# Interface Mutations in a Nanobody Designed Against MJ0605

The target is the putative toxin MJ0605 from *Methanocaldococcus jannaschii*.

Target sequence: MKALLNKDIREEIQALIEIAEENLSAAKILFENKLYRDAVARAYYAIFHSAKALLLTKNLNPKKHAGVIKMFGLYFVNEGYIEEIYGRIITKSYNLRWKADYTTDKPTEEEAESIIYEAEMFVDRIKKALKEIL

Starting nanobody, numbered sequentially along the chain: QVQLQESGGGLVQPGGSLRLSCAASGFTSRYSLDSWVRQAPGEGREWVSSILSHDGSTYYADSVKGRFTIARDNVKNTLYLLMDSLKSDDTAVYYCAREVFSFRSPSKDYWGQGTQVTVSS

The predicted pose of the binder on its target:
């Protein structure tokens, strides 16, 4: 039997998933135009918003990026609900976006392509988990 | 068309070893998540191990860490699971699975038909 979540939380979860999918689409367009720094940032935001959506199913709403990563690891990966690869994907995406935003090093084409596919994997996995919970 | 066929299962004594193979054909994308999943009688499916095709990184369930090794031979298009130090709890049907990603279409999931591993007790 699914846990009862109020209508406002369910609507917020769906809105976060829609934002995640929009960011994933934007990442692909930016990549096709060789804008790898921006593509990486959008791939990260796709992962970030989908992770936030899943955390809301447990009434977790961390305010900082590091909090999202930590709570996703603690409450979903370590508890066995989500496979270890997705904990590594969210951490990798955070680090790559930090590099892209805060250093003069550009992401390579390979790094950008890899993280976009990993973001698609991540968002897809979160959507499957939400179908089981909601 | 991607097709997956497992082999290498069988009967083995506790402490023994087996190598499972999953022959794959029809791959055009370098981006896939390849996994082994097992199912014991009367149980749900249990994820065992995964390898990410583009960078070769590997991931394992805690129950098999240090005993099982996943590997991929890209030339032969074959996924392997090397199982050492087998226990009765490892008795299950083992499936290979592949999720293939592309930019322009939804991901696709492919499953093999499974191979039986029995650890005698």
């Amino acid at each position: 039997m699914k846990a009862l979540l109020n209508k406002d939380i369910r609507e917020e979860i769906q809105a976060l998933i829609e934002i995640a999918e929009e960011n994933l689409s934007a990442a692909k367009i930016l990549f096709e135009n060789k804008l790898y720094r921006d593509a990486v940032a959008r791939a990260y935001y796709a992962i970030f918003h989908s992770a936030k959506a899943l955390l809301l199913t447990k009434n977790l709403n961390p305010k900082k990026h590091a909090g999202v990563i930590k709570m996703f690891g603690l409450y979903f990966v370590n508890e066995g609900y989500i496979e270890e690869i997705y904990g590594r994907i969210i951490t990798k995406s955070y680090n790559l976006r930090w590099k892209a935003d805060y250093t003069t090093d550009k992401p390579t084409e390979e790094e950008a392509e890899s993280i976009i596919y990993e973001a698609e994997m991540f968002v897809d996995r979160i959507k499957k988990a939400l179908k089981e919970i909601l | 068309q991607v097709q997956l066929q497992e082999s290498g299962g069988g009967l083995v004594q506790p402490g023994g070893s087996l190598r499972l193979s999953c022959a794959a054909s029809g791959f055009t994308s370098r981006y896939s998540l390849d996994s082994w999943v097992r199912q014991a009688p009367g149980e749900g499916r249990e994820w065992v191990s995964s390898i990410l095709s583009h960078d070769g990184s590997t991931y394992y369930a805690d129950s098999v860490k240090g005993r099982f090794t996943i590997a991929r031979d890209n030339v032969k298009n074959t996924l392997y699971l090397l199982m050492d130090s087998l226990k009765s709890d490892d008795t299950a049907v083992y499936y290979c699975a592949r999720e293939v990603f592309s930019f322009r279409s939804p991901s696709k999931d492919y499953w093999g038909q499974g191979t039986q591993v029995t650890v005698s007790s």

All structures and binding outcomes described here are computational predictions rather than measurements.

## The aromatic residues of CDR3

The first trial puts leucine in place of the binder's Phe103, which rests against target residues Lys28, Phe31, Ile116 and Tyr117 and makes a backbone hydrogen bond to Lys28. With this mutation, the nanobody is predicted to bind about as well as before, and the starting design remains the parent sequence. Leucine reaches only the target's Phe31 and Tyr117, but a new backbone hydrogen bond from binder Ser107 to target Glu120 may offset the loss.

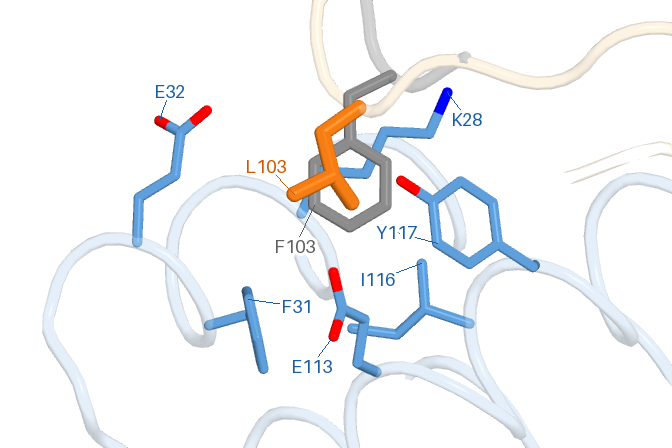
Leucine in place of Phe103 near target Lys28, Phe31 and Tyr117, with the old side chain gray, the new one orange and target residues blue. Each close-up shows one of several predicted models, with close polar atoms joined by dashes; the text follows the consensus of the predictions, so the two can differ.

The second trial puts tyrosine in place of Phe101, which lies against target Tyr117, Glu120 and Met121. The variant is expected to surpass the parent sequence in binding, and Tyr101 is carried forward. The ring keeps the same neighbours, so the contacts do not explain the gain, although a hydroxyl may suit this acidic stretch of helix.

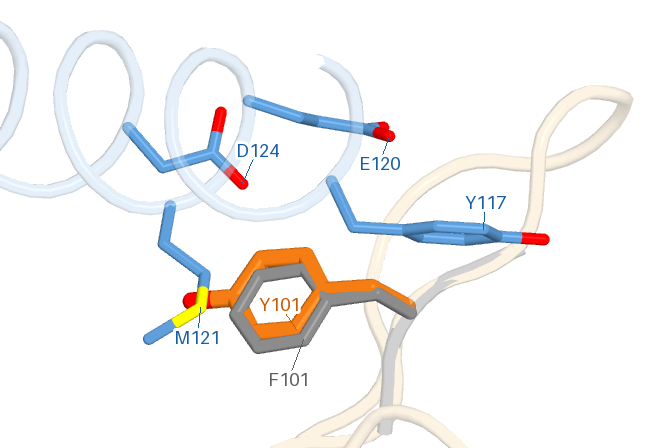
Tyrosine in place of Phe101, with target Tyr117, Glu120, Met121 and Asp124.

Leucine in place of Phe103 is next tested alongside Tyr101, replacing a ring that touches target Lys28, Phe31, Ile116 and Tyr117. Predicted binding is down, and phenylalanine stays. Leucine loses the packing against Lys28 and Ile116. Hydrogen bonds form from the loop to target Lys28 and Glu120, but here they apparently cannot make up for the ring.

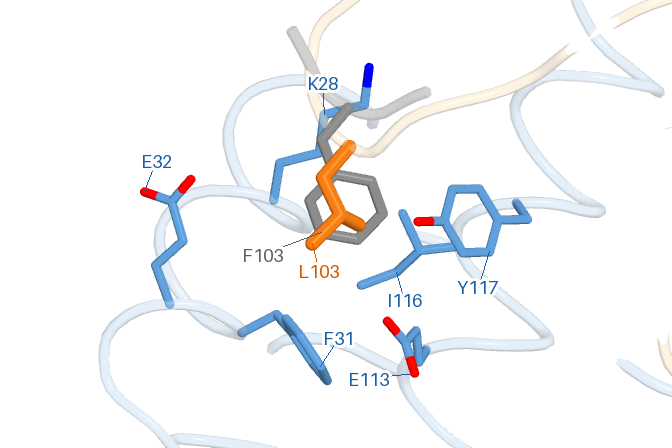
Leucine in place of Phe103, with target Lys28, Phe31, Ile116 and Tyr117.

## CDR1 and its pairing with CDR3

Serine in place of Arg30 alters a CDR1 residue that forms a salt bridge with target Glu113. On this prediction, the mutation would make binding slightly stronger, and it joins the parent sequence. Ser30 has no persistent partner, while binder Leu33 gains contact with target Ile85. Binder Glu99 loses both an unfavourable approach to target Asp124 and a salt bridge to Lys128. These mixed changes offer no clear cause, but suggest that the bridge to Glu113 is dispensable.

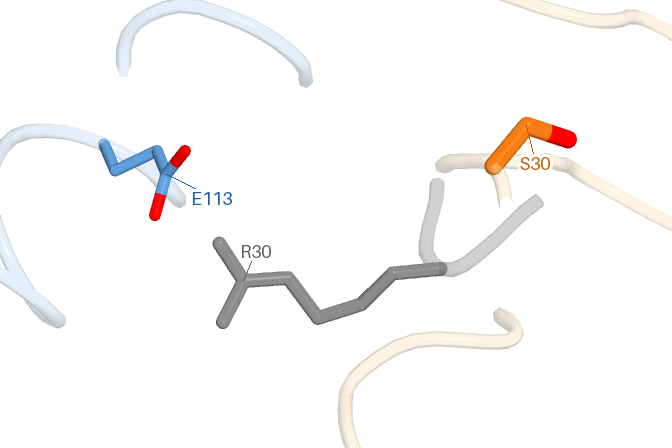
Serine in place of Arg30, with target Glu113.

The fifth trial combines phenylalanine in place of Tyr31 with leucine in place of Phe103. Binder Tyr31 leans on target Tyr117 and hydrogen-bonds to Glu118 and the Ser114 backbone, while Phe103 covers the patch around the target's own Phe31. The modelled variant binds about the same, so neither mutation is kept. The new ring at position 31 trades its hydrogen bonds for contact with target Met121, and Leu103 gives up Lys28 and Ile116. A gain and a loss may be cancelling.

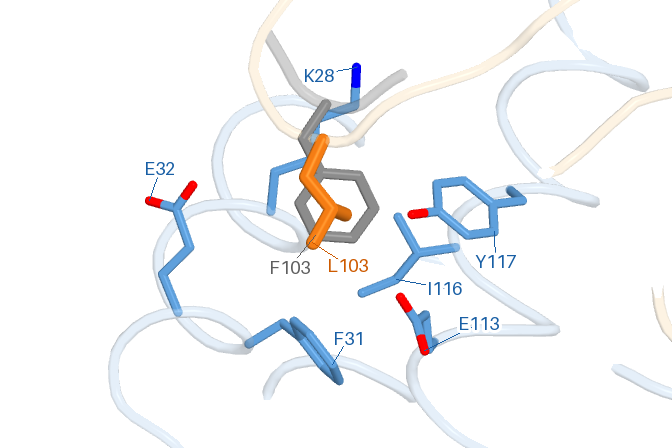
Leucine in place of Phe103, one of the paired mutations, with target Phe31, Ile116 and Tyr117.

Tryptophan in place of Leu33 is then paired with tyrosine in place of Arg104. The leucine touches target Ile85 and Met121, and the arginine forms a salt bridge with target Glu32. The variant is expected to fall far short of the parent sequence and is set aside. No reliable binding arrangement emerges, so new contacts cannot be read. Crowding by tryptophan or loss of the salt bridge could be responsible.

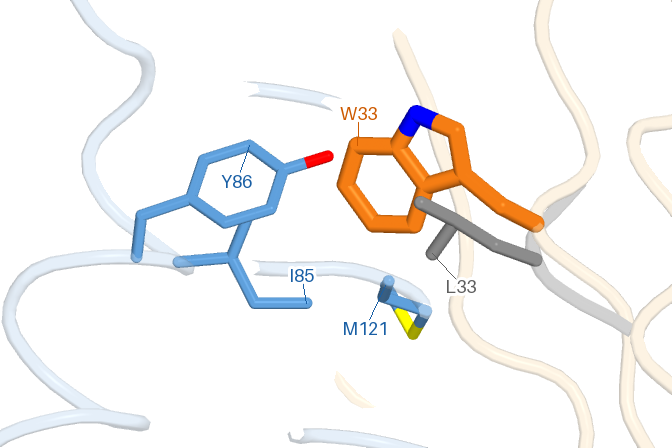
Tryptophan in place of Leu33, with target Ile85, Tyr86 and Met121.

The seventh trial puts phenylalanine in place of Tyr101, which meets target Tyr117, Glu120 and Met121, and tryptophan in place of Phe103, which meets target Lys28, Phe31, Ile116 and Tyr117. Computed binding goes down, leaving the parent sequence unchanged. Both new rings keep those neighbours, and Trp103 adds hydrogen bonds to Lys28 and Glu32, while binder Ser107 loses its bond to target Asp124. Undoing the earlier tyrosine mutation may account for the decline, so the effect of tryptophan itself remains unknown.

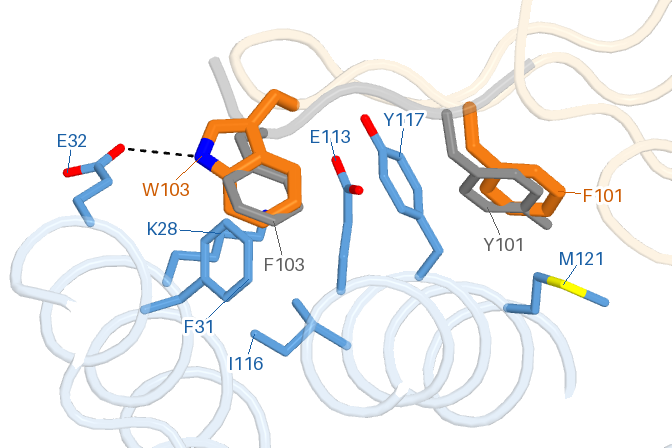
Tryptophan in place of Phe103 and phenylalanine in place of Tyr101, with target Lys28, Phe31, Glu32, Tyr117 and Met121.

## The flanks at target Ile85 and Asp124

Lysine in place of Tyr59 changes a CDR2 ring that lies against target Ile85 and Arg88. The prediction is for far weaker binding, and tyrosine is retained. The variant cannot be placed on the target with confidence. A likely reason is that lysine removes a broad packing surface while bringing a positive charge close to Arg88.

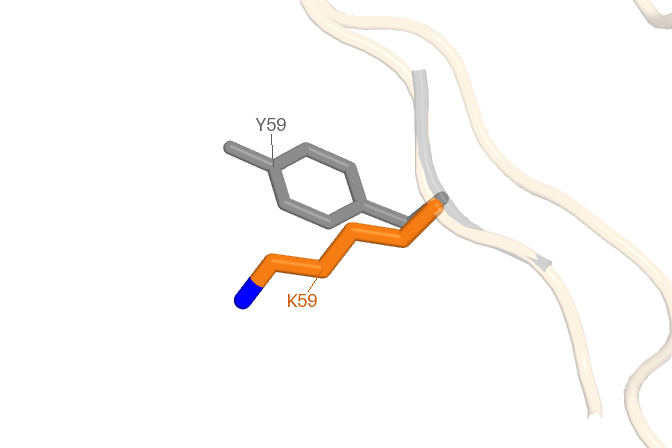
Lysine in place of Tyr59, with the parent binder superimposed on the variant's pose.

The ninth trial puts arginine in place of Ser107, a CDR3 residue hydrogen-bonded to target Asp124. With arginine present, the modelled nanobody probably binds less well, and the mutation is not adopted. Arg107 lies against Asp124 and forms a salt bridge with it, and binder Asp55 gains another with target Arg88. These contacts do not explain a decline, though restraining a long, flexible side chain may carry a cost.

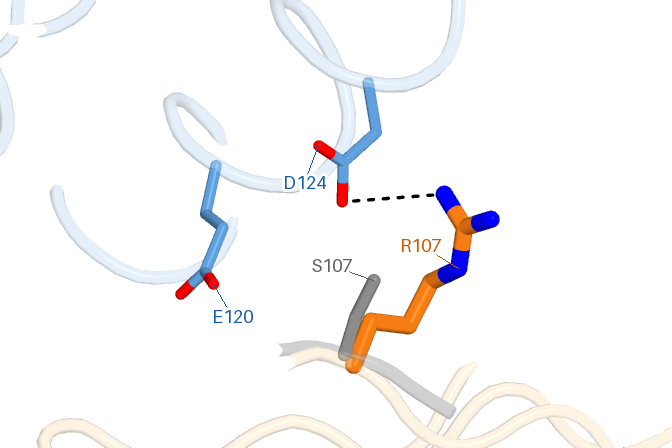
Arginine in place of Ser107, with target Glu120 and Asp124.

## The helical face around target Tyr117

Methionine in place of Tyr31 replaces the ring that touches target Tyr117 and bonds to Glu118 and the Ser114 backbone. The variant is expected to bind less well than the parent sequence, which stands. Met31 touches Glu113 and Tyr117 without the hydrogen bonds, and binder Phe103 loses contact with target Lys28. A flexible chain may fit beside Tyr117 less well than a flat ring.

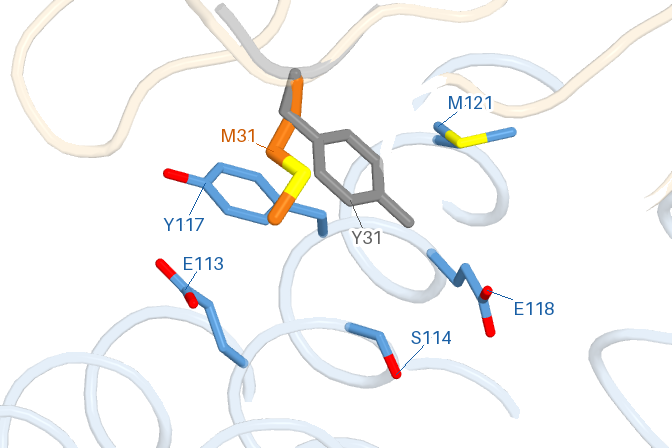
Methionine in place of Tyr31, with target Glu113, Ser114, Tyr117 and Glu118.

The eleventh trial tests leucine in place of Phe103 alone, now with Ser30 present and the original ring still spanning target Lys28, Phe31, Ile116 and Tyr117. Predicted binding drops, so Phe103 remains. Leucine holds only Phe31 and Tyr117 of that patch, and new contacts between binder Ser107 and target Glu120 seem insufficient to compensate.

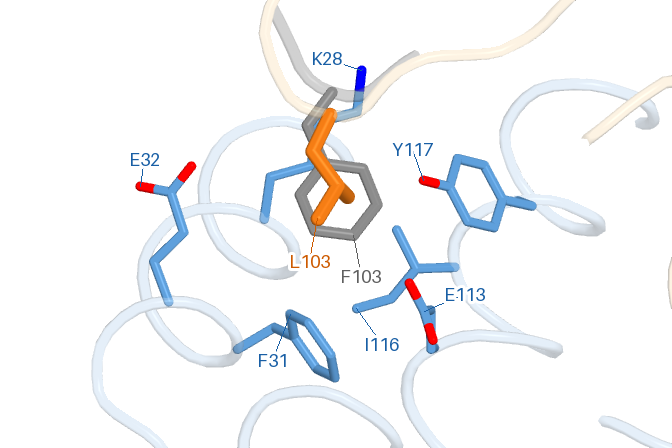
Leucine in place of Phe103, beside target Lys28, Phe31, Ile116 and Tyr117.

Tryptophan in place of Tyr31 comes next, together with aspartate in place of His54. Both original residues hydrogen-bond to target Ser114 and Glu118, and the tyrosine also touches Tyr117. On this prediction, the pair would make binding far weaker, and it is discarded. There is no dependable model of the complex to inspect. Aspartate may be repelled by Glu118, or tryptophan may be too bulky, but the trial cannot separate these effects.

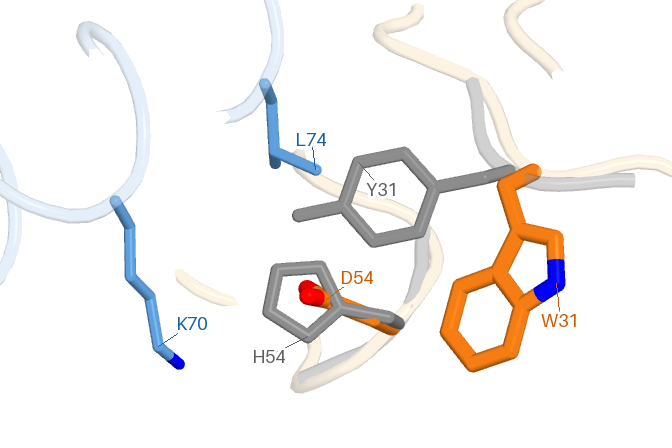
Tryptophan in place of Tyr31 and aspartate in place of His54, with target Lys70 and Leu74 and the parent binder superimposed on the variant's pose.

Phenylalanine in place of Tyr31, taken alone, keeps the ring beside target Tyr117 and removes the hydroxyl from a residue bonded to Ser114 and Glu118. The nanobody is predicted to bind slightly better, and this variant becomes the parent sequence. Binder Phe31 touches target Tyr117 and Met121, while binder Leu52 gains contact with target Ile85. Nonpolar packing appears to repay the lost hydrogen bonds, which supports the cancellation suggested for the fifth trial.

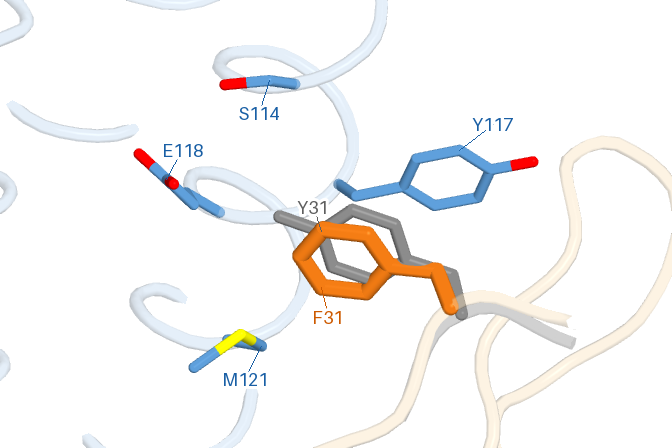
Phenylalanine in place of Tyr31, with target Ser114, Tyr117, Glu118 and Met121.

The fourteenth trial puts tyrosine in place of Ser29, which has no lasting target contact, and leucine in place of Phe103, which covers target Lys28, Phe31, Ile116 and Tyr117. The variant is expected roughly to equal the parent sequence and is not carried forward. Tyr29 finds no regular partner either, and Leu103 again loses Lys28 and Ile116. The contacts do not reveal why that loss is tolerated here.

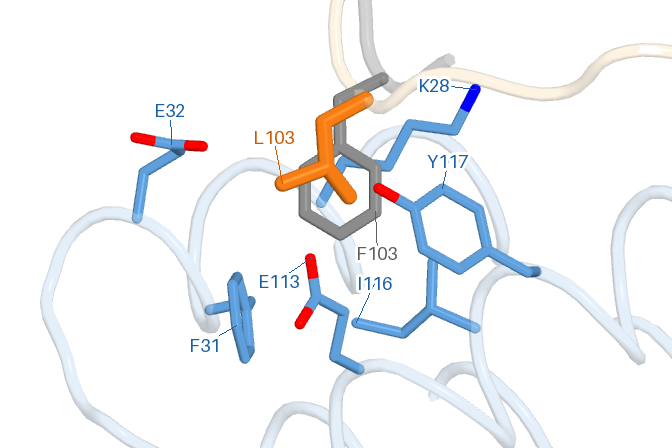
Leucine in place of Phe103, one of the paired mutations, with target Lys28, Phe31 and Ile116.

## The acidic rim of the site

Tyrosine in place of the binder's Phe31 is combined with proline in place of Ser107. The phenylalanine touches target Tyr117 and Met121, and the serine hydrogen-bonds to target Asp124. Predicted binding is up, and both mutations enter the parent sequence. Tyr31 retains only Tyr117, while Pro107 settles against Glu120 and Asp124. Proline may help by stiffening CDR3, since tyrosine was slightly disfavoured at position 31 earlier, but it is not tested alone.

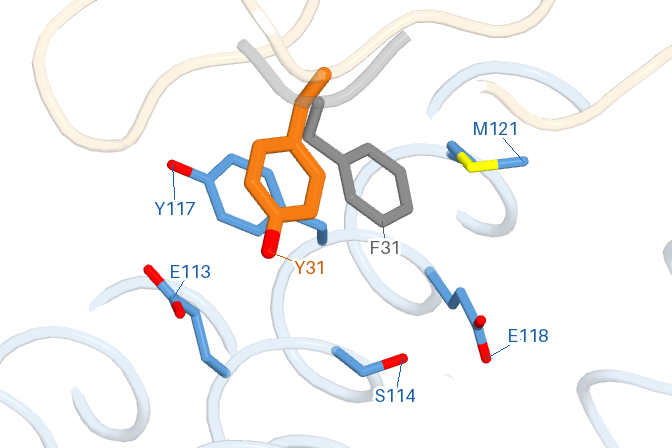
Tyrosine in place of binder Phe31, with target Tyr117, Glu118 and Met121.

The sixteenth trial puts phenylalanine in place of Tyr31, now touching only target Tyr117, and histidine in place of Arg104, the salt-bridge partner of target Glu32. As modelled, the pair would make binding stronger, and both are kept. Binder Phe31 regains target Met121, His104 hydrogen-bonds to Glu32, and the backbone of binder Phe103 bonds to target Lys28. The restored packing plausibly contributes, while the share due to histidine is unresolved.

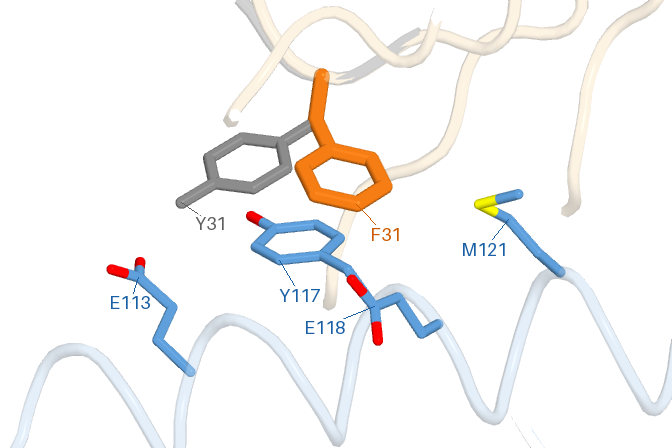
Phenylalanine in place of Tyr31, with target Glu113, Tyr117 and Met121.

Leucine in place of Phe103 is then joined by arginine in place of His104. The phenylalanine spans target Lys28, Phe31, Ile116 and Tyr117, and the histidine bonds to target Glu32. With these mutations, the nanobody is predicted to bind worse, and the parent sequence is retained. Arginine restores the salt bridge, but leucine loses Ile116 and all contact with Lys28. The smaller footprint is a plausible cause, although either mutation could contribute.

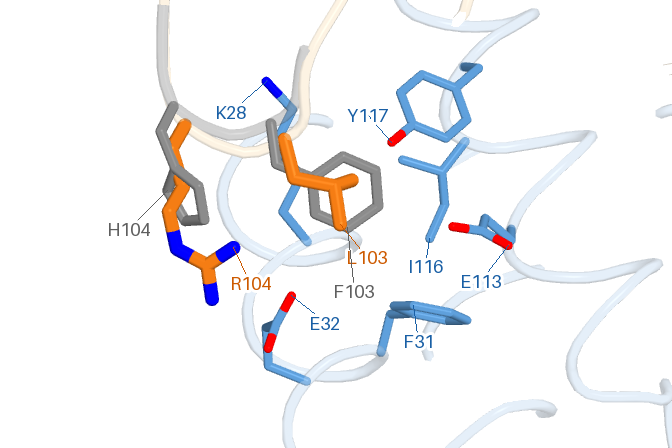
Leucine in place of Phe103 and arginine in place of His104, with target Lys28, Phe31, Glu32 and Tyr117.

Tyrosine in place of His54 alters the CDR2 residue that touches and hydrogen-bonds to target Ser114 and Glu118. The variant is expected to bind about as well as the parent sequence, so histidine stays. Tyr54 still touches Ser114 but leaves Glu118 and bonds to the side chain and backbone of target Glu110. One set of polar contacts seems to substitute for another.

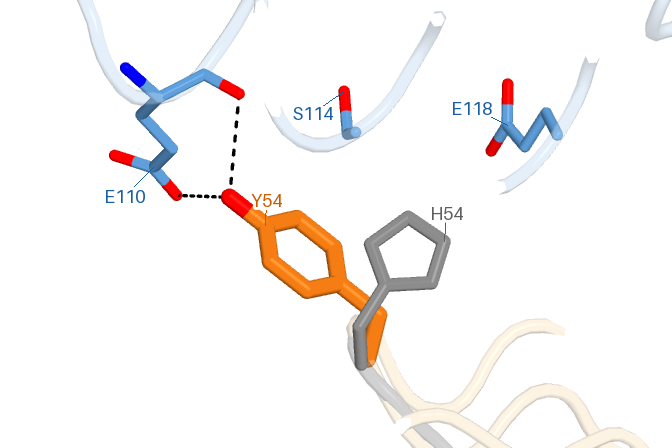
Tyrosine in place of His54, with target Glu110, Ser114 and Glu118.

## The interface as a whole

The best design is that of the sixteenth trial, which is predicted to bind far better than the starting nanobody. It differs from the start by Ser30, Phe31, Tyr101, His104 and Pro107, and its interface is modelled with confidence.

Final sequence: QVQLQESGGGLVQPGGSLRLSCAASGFTSSFSLDSWVRQAPGEGREWVSSILSHDGSTYYADSVKGRFTIARDNVKNTLYLLMDSLKSDDTAVYYCAREVYSFHSPPKDYWGQGTQVTVSS

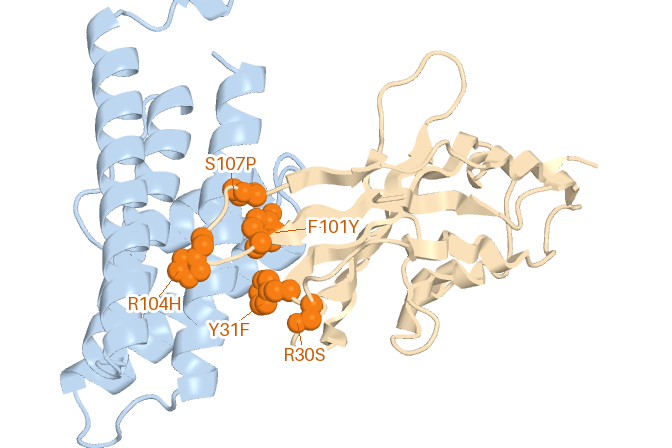
The final complex, with the target pale blue, the binder pale orange and the side chains that differ from the start as orange spheres.

The predictions favour aromatic side chains around the target's Tyr117 and Met121. At binder position 31, phenylalanine is slightly preferred to tyrosine, and methionine does worse. Position 101 prefers tyrosine to phenylalanine, perhaps because it can hydrogen-bond to target Asp124, as it does in the final model. Phe103 extends the interface across target Lys28, Phe31 and Ile116, and variants with leucine there at best match their parent sequence.

Around this centre, the favoured design keeps Leu33 and Leu52 against target Met121, Tyr59 against target Ile85 and Arg88, and a hydrogen-bonding ring at position 54, where histidine and tyrosine perform alike. His104 and Pro107 meet the acidic rim, though each is supported only in combination. Binder Lys65 forms a salt bridge with target Glu84, as do binder Glu99 and Asp109 with target Lys128, but these positions are untested.

A charge pair does not by itself improve predicted binding, since serine does slightly better than arginine at position 30 and probably better at 107. The predictions weigh most heavily against lysine at 59, tryptophan at 33 with tyrosine at 104, and tryptophan at 31 with aspartate at 54. Overall, they favour well-fitted rings on the nonpolar parts of the target's helices, with compact side chains along the acidic edges.